# Mutating a helical minibinder against a Phenylobacterium HTH protein

The starting design was a three-helix, 65-residue minibinder modelled against an HTH crp-type domain-containing protein from Phenylobacterium.

Target sequence: MRNLVVDLLAEQYPAVAKDLLNPLAELMQVARKACGDDADKFLILLVIGVRTAQDQRFSELTNDELENNPVGVLPSLGTNTRSISDSTGIPKETVRRKLTELTQAGWIVREGNDLLLTCKAYQELVTVRDSIRSLAIRNWETVSGLITTREEPPSIPG

Starting binder: DPIDFFDQLTPEELEKFLKKYAKIIKKLEKILQSPDATKEDVEDYLDDMIAFMAEVFRTIDRNNS

The binder lay across a largely helical, hydrophobic surface. Its first helix set Phe5 and Phe6 around the target's Ala25, its second ran past the target's N-terminal residues, Asn139 and Trp140, and its third covered the target's Met28, Phe42 and Leu46. A salt bridge joined binder Asp61 to target Arg32.

All structures and binding outcomes here were computed, and none was measured. Each mutant was made from the running best, initially the starting design, and compared with it.

## Phe57 to Lys

The Phe57 to Lys change was predicted to hurt binding. The binder's ring had rested against target Met28, Arg32, Ala39 and Phe42, whereas the mutant could not be placed reliably. A positive charge probably suited neither the greasy pocket nor the nearby arginine.

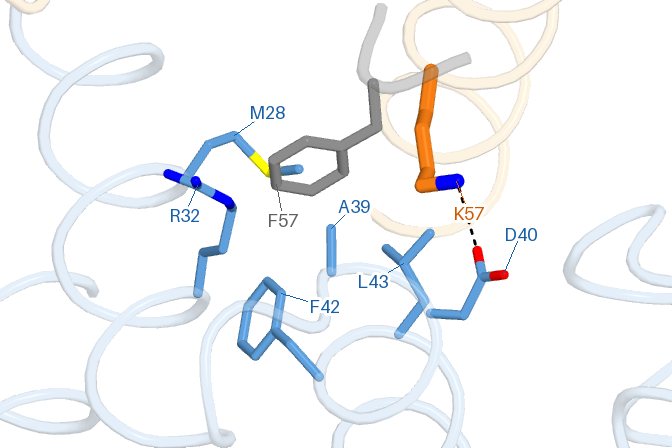
Binder Phe57 to Lys near target Met28, Arg32 and Phe42, with the old side chain gray, the new one orange and target residues blue. Throughout, dashed lines are the polar contacts of just the one model drawn; the text goes by what most predictions agree on, which may be fewer bonds.

## Ile50 to Met

According to the prediction, Ile50 to Met made the binder worse at holding the target. Isoleucine had nestled against target Leu46, Val47 and Thr88; methionine left the binding position uncertain. Both are hydrophobic, so the stiffer, branched shape may have mattered.

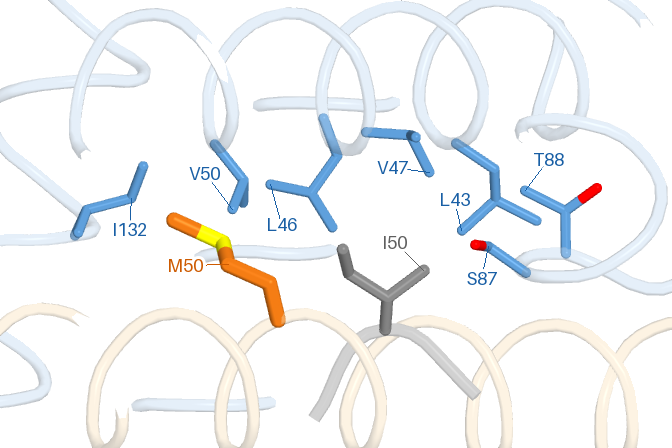
Binder Ile50 to Met beside target Leu46, Val47 and Thr88.

## Phe6 to Leu

For Phe6 to Leu, the predicted outcome was a loss of affinity. Phenylalanine had covered target Leu21 and Ala25, and no dependable complex emerged with leucine, which perhaps filled that space less well.

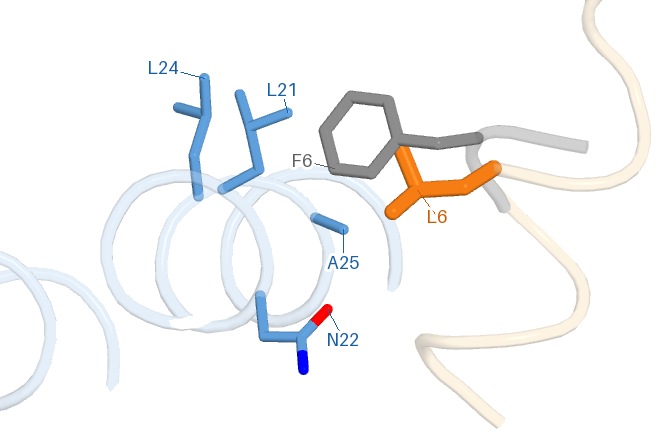
Binder Phe6 to Leu with target Leu21 and Ala25.

## Val56 to Asp

The Val56 to Asp mutant fell behind the running best in computed binding. Valine had touched target Met28, while the mutant's placement was unresolved. Burying a carboxylate against methionine would cost it water without supplying a partner, a plausible penalty.

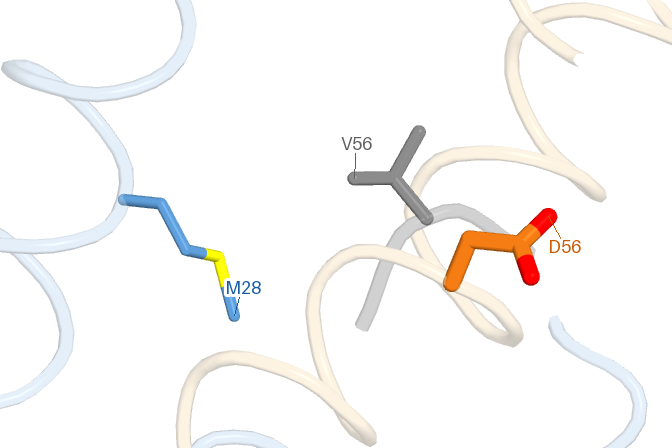
Binder Val56 to Asp next to target Met28.

## Ile50 to Leu

Changing Ile50 to Leu weakened predicted binding. The fit against target Leu46, Val47 and Thr88 gave way to an uncertain arrangement. Leucine matches isoleucine in size but, like methionine, lacks its branch next to the backbone, again pointing to shape.

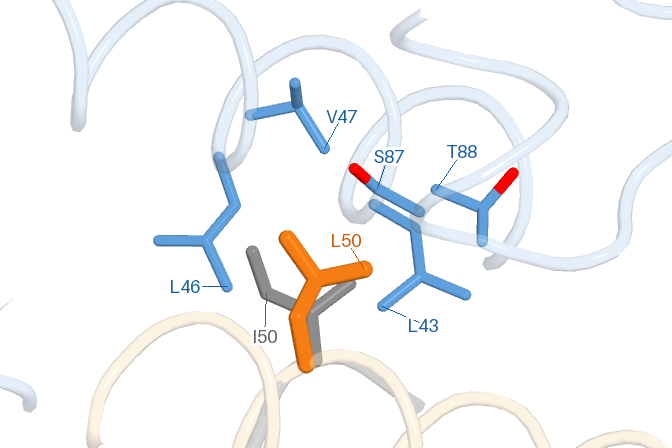
Binder Ile50 to Leu near target Leu46, Val47 and Thr88.

## Phe57 to Asp

With Phe57 to Asp, the binder was expected to hold the target less well, and it found no convincing position. Although aspartate could in principle pair with target Arg32, it probably could not replace the ring's hydrophobic cover of Met28, Ala39 and Phe42.

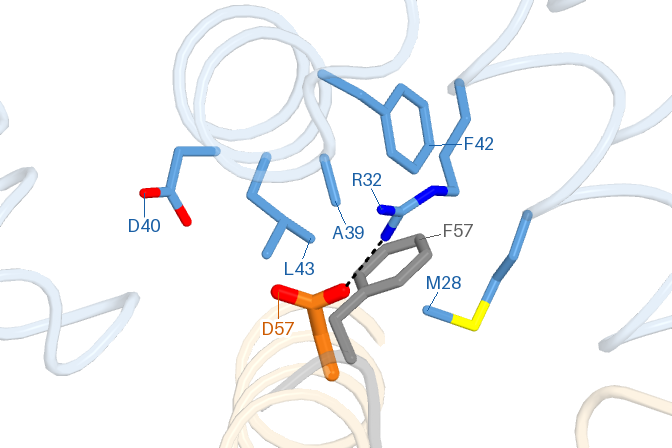
Binder Phe57 to Asp among target Met28, Arg32, Ala39 and Phe42.

## Phe6 to Tyr

Phe6 to Tyr brought a predicted drop in affinity. The ring remained, yet its seat on target Leu21 and Ala25 could no longer be established. Together with the leucine mutant, this suggested a site suited to a ring without a polar tip.

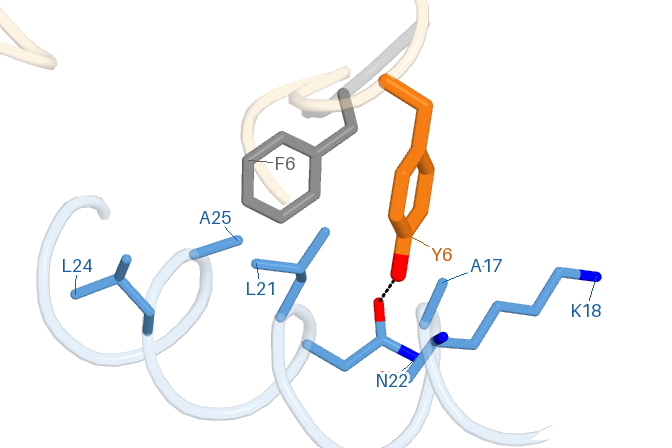
Binder Phe6 to Tyr beside target Leu21, Asn22 and Ala25.

## Tyr21 to Trp

Modelled binding after Tyr21 to Trp was poorer than for the running best. Tyrosine had lain against target Leu20 and Leu24 while hydrogen bonding to Asn139. Tryptophan gave no trustworthy complex, perhaps because it is bulkier and holds its donor elsewhere.

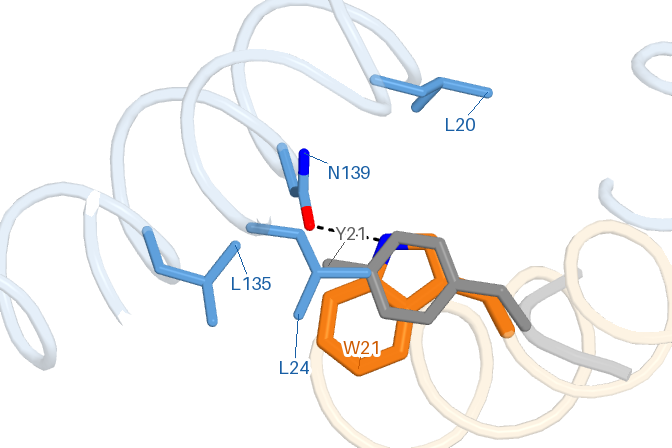
Binder Tyr21 to Trp with target Leu20, Leu24 and Asn139.

## Phe57 to Ile

The Phe57 to Ile change was computed to impair binding, and the mutant's position was ill defined. Hydrophobicity alone seemed insufficient: a short, branched side chain probably could not span target Met28, Ala39 and Phe42 as the flat ring had.

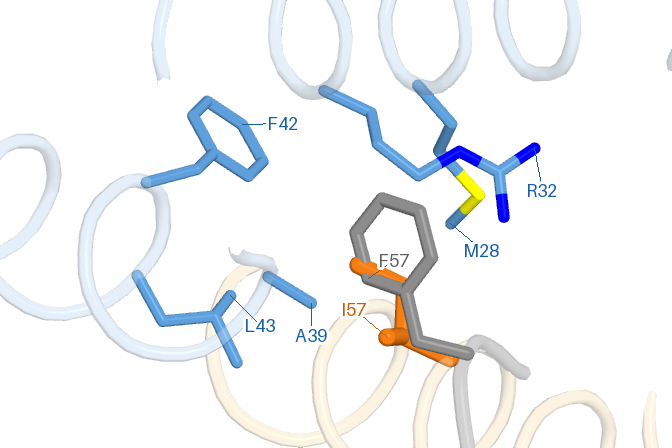
Binder Phe57 to Ile near target Met28, Ala39 and Phe42.

## Tyr21 to Leu

The prediction had Tyr21 to Leu loosening the binder's hold, with no settled placement. Leucine could suit the target's Leu20 and Leu24 but cannot hydrogen bond to Asn139. Like tryptophan, it lacked tyrosine's apparently useful combination of ring size and hydroxyl position.

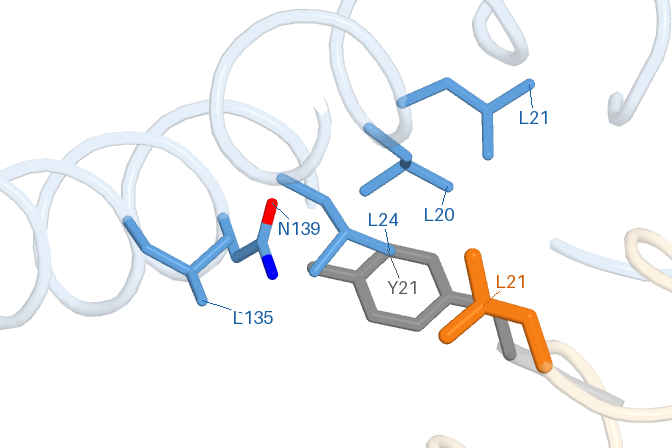
Binder Tyr21 to Leu beside target Leu20, Leu24 and Asn139.

## Ala22 to Lys

For Ala22 to Lys, the predicted outcome was a large gain of affinity. Alanine had reached only target Leu9; lysine also lay against Tyr13, probably using its long hydrocarbon stem while leaving its charge exposed.

Nearby, binder Leu18 traded packing on target Tyr13 for a backbone hydrogen bond to it. Binder Tyr21 gained a hydrogen bond to the backbone of target Leu20 and contact with Leu21. Binder Gln33 and Leu46 lost touch with target Trp140 and Val50, respectively. This mutant became the running best, and Lys22 was carried forward.

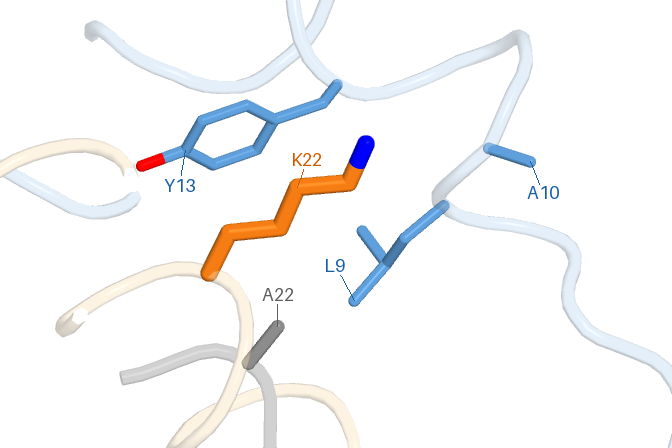
Binder Ala22 to Lys with target Leu9, Ala10 and Tyr13.

## Lys30 to Arg

Lys30 to Arg left predicted binding below that of the new running best. Lysine had leaned on target Val5, which arginine only grazed, and binder Leu18 lost its backbone hydrogen bond to target Tyr13. The charge was unchanged, so poorer packing was a likelier cause.

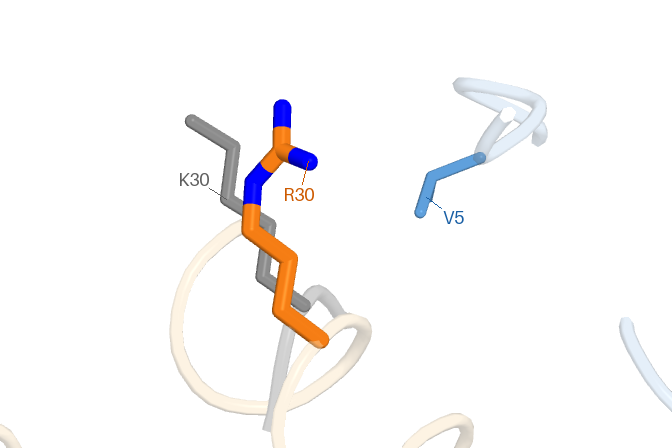
Binder Lys30 to Arg next to target Val5.

## Phe5 to Trp

The Phe5 to Trp change was predicted to hurt binding badly. Phenylalanine had fitted against target Ala25, Met28 and Gln29, whereas the mutant could not be positioned with confidence. The larger ring system may have crowded that helix.

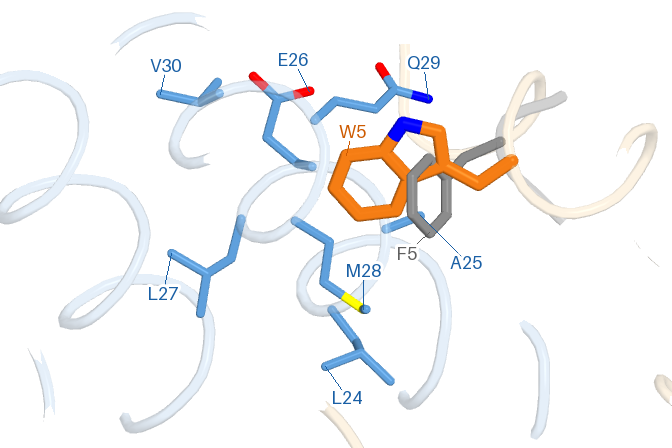
Binder Phe5 to Trp, laid onto the earlier design's pose, near target Ala25, Met28 and Gln29.

## Phe57 to Leu

According to the prediction, Phe57 to Leu made the binder far worse at holding the target. In the running best, the ring touched target Leu43 as well as Met28, Arg32, Ala39 and Phe42. Leucine yielded no reliable complex, strengthening the inference that this pocket needed an aromatic side chain.

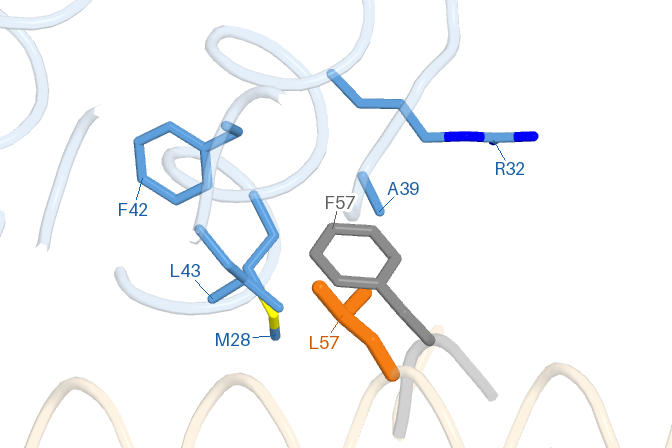
Binder Phe57 to Leu among target Met28, Arg32, Phe42 and Leu43.

## Ile25 to Leu

Ile25 to Leu carried a predicted loss of affinity. The side chain kept target Leu20 but exchanged Leu9 for Asn139. Binder Lys26 and Gln33 lost their packing on target Leu9 and Val5, respectively, and the backbone hydrogen bond from binder Leu18 to target Tyr13 disappeared. The altered branching may have loosened contact with the target's N-terminal stretch.

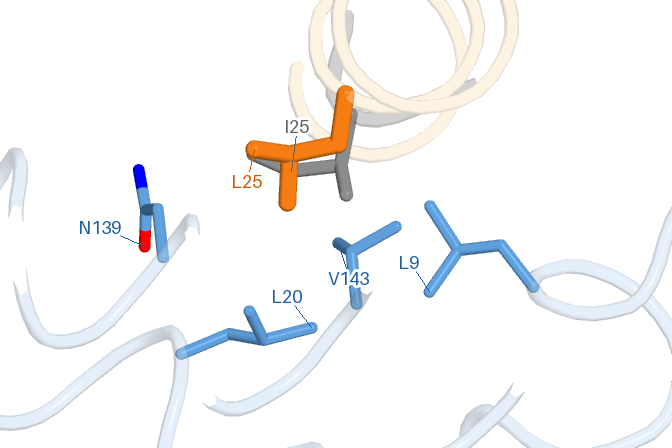
Binder Ile25 to Leu with target Leu9, Leu20 and Asn139.

## Tyr45 to Phe

The Tyr45 to Phe mutant fell far short of the running best in computed binding, and its placement was doubtful. Tyrosine had only brushed target Asn139, so the contacts did not explain why removing its hydroxyl cost so much.

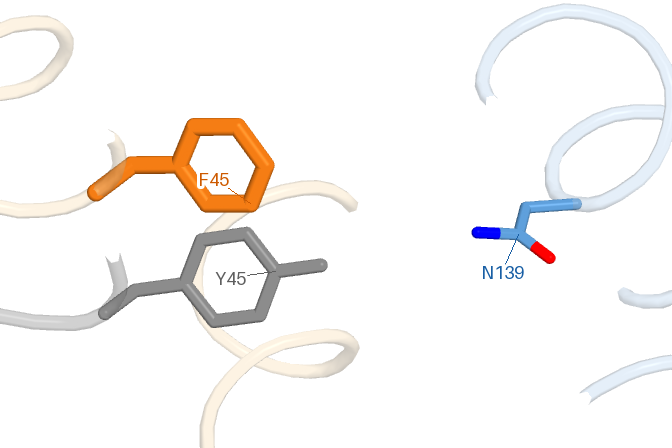
Binder Tyr45 to Phe near target Asn139.

## Lys26 to Tyr

Changing Lys26 to Tyr sharply weakened predicted binding. In the running best, lysine had packed against target Asp7 and Leu9 and formed a salt bridge with Asp7. Tyrosine touched Val6 instead, and losing the charge pair probably contributed.

Binder Ile25, Leu28 and Leu32 also parted from target Leu9, Asn139 and Val143, respectively. Renewed packing of binder Leu18 on target Tyr13, and binder Leu46 on target Val50, did not compensate.

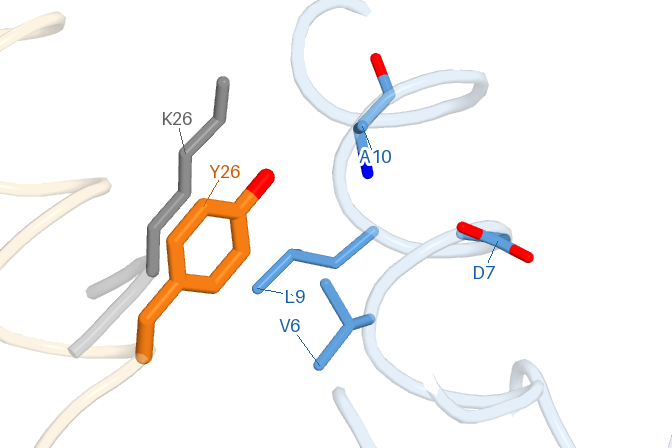
Binder Lys26 to Tyr beside target Val6, Asp7 and Leu9.

## Ile60 to Trp

With Ile60 to Trp, the binder was expected to hold the target much less well, and no clear binding arrangement emerged. Isoleucine had scarcely reached target Arg32, so lost contacts explained little. Tryptophan may have been too bulky here.

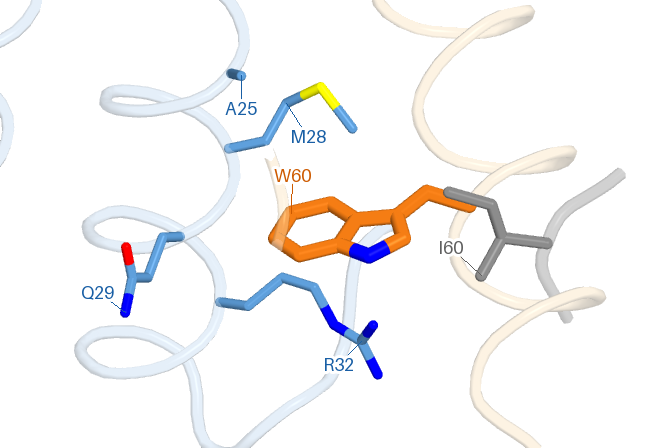
Binder Ile60 to Trp near target Met28, Gln29 and Arg32.

## Phe57 to Tyr

For Phe57 to Tyr, the predicted outcome was a large rise in affinity. Tyrosine preserved the ring's contacts with target Met28, Arg32, Ala39, Phe42 and Leu43 and added a hydrogen bond to the Met28 backbone. Unlike the other replacements here, it apparently filled the pocket while satisfying a polar group.

Elsewhere, the backbone of binder Pro2 gained a hydrogen bond to target Gln29, and binder Glu29 gained packing on target Ile147 and a salt bridge with Arg150. Binder Leu18 lost its hydrogen bond to target Tyr13 and contact with Leu21, and binder Ile25 left target Leu9. Tyr57 was kept.

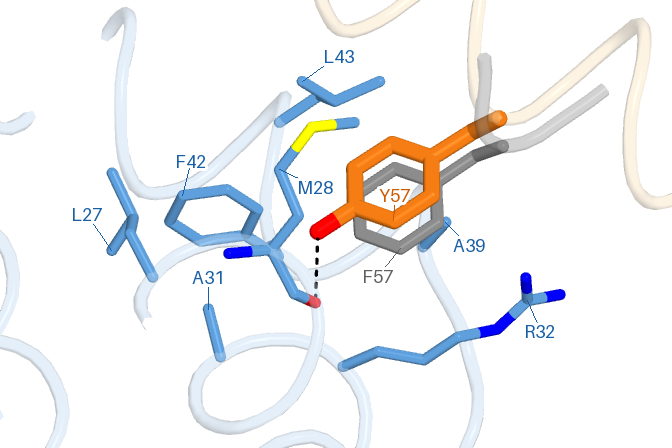
Binder Phe57 to Tyr with target Met28, Arg32, Ala39, Phe42 and Leu43.

## The final design

The best design combined Ala22 to Lys with Phe57 to Tyr. It was predicted to bind far better than the start, with a confidently modelled interface.

Final binder: DPIDFFDQLTPEELEKFLKKYKKIIKKLEKILQSPDATKEDVEDYLDDMIAFMAEVYRTIDRNNS

Contacts with the target's N-terminal stretch had shifted along the way. Binder Lys22 still touched target Leu9, but now formed a salt bridge with Glu11 and a hydrogen bond to the Leu8 backbone.

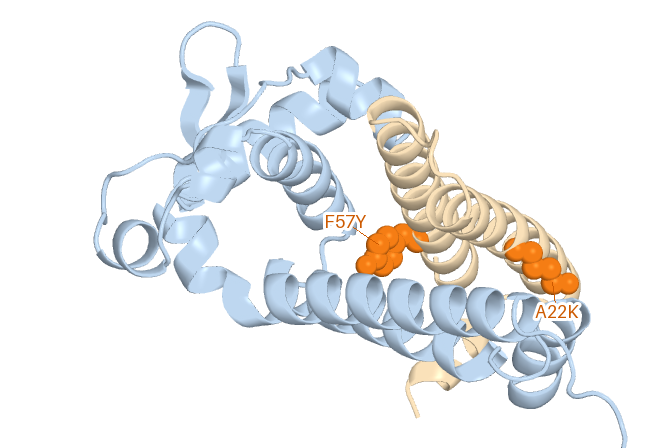
The final complex, with the target pale blue, the binder pale orange and the mutated side chains Lys22 and Tyr57 as orange spheres.

## What this target wants from a binder

The predictions favored an aromatic ring at binder position 57, best of all tyrosine, which filled the pocket around target Met28 and Phe42 and hydrogen bonded to the backbone. They also favored lysine over alanine at binder position 22, offering a long stem for target Leu9 and a charge for Glu11.

The surrounding interface was predicted to do best with the binder's original shapes: phenylalanines at 5 and 6 around target Ala25, Tyr21 between the target's leucines and Asn139, branched isoleucines at 25 and 50, and nonpolar Val56 against target Met28. Binder Lys26, Lys30 and Tyr45 also outperformed their replacements, though their roles were less certain.

The predictions disfavored charged or aliphatic residues at binder position 57, aspartate at 56, and tryptophan at 5, 21 or 60. Even conservative swaps often lowered predicted binding, suggesting that this surface asked for closely matched shapes, with polar groups placed where they had a partner.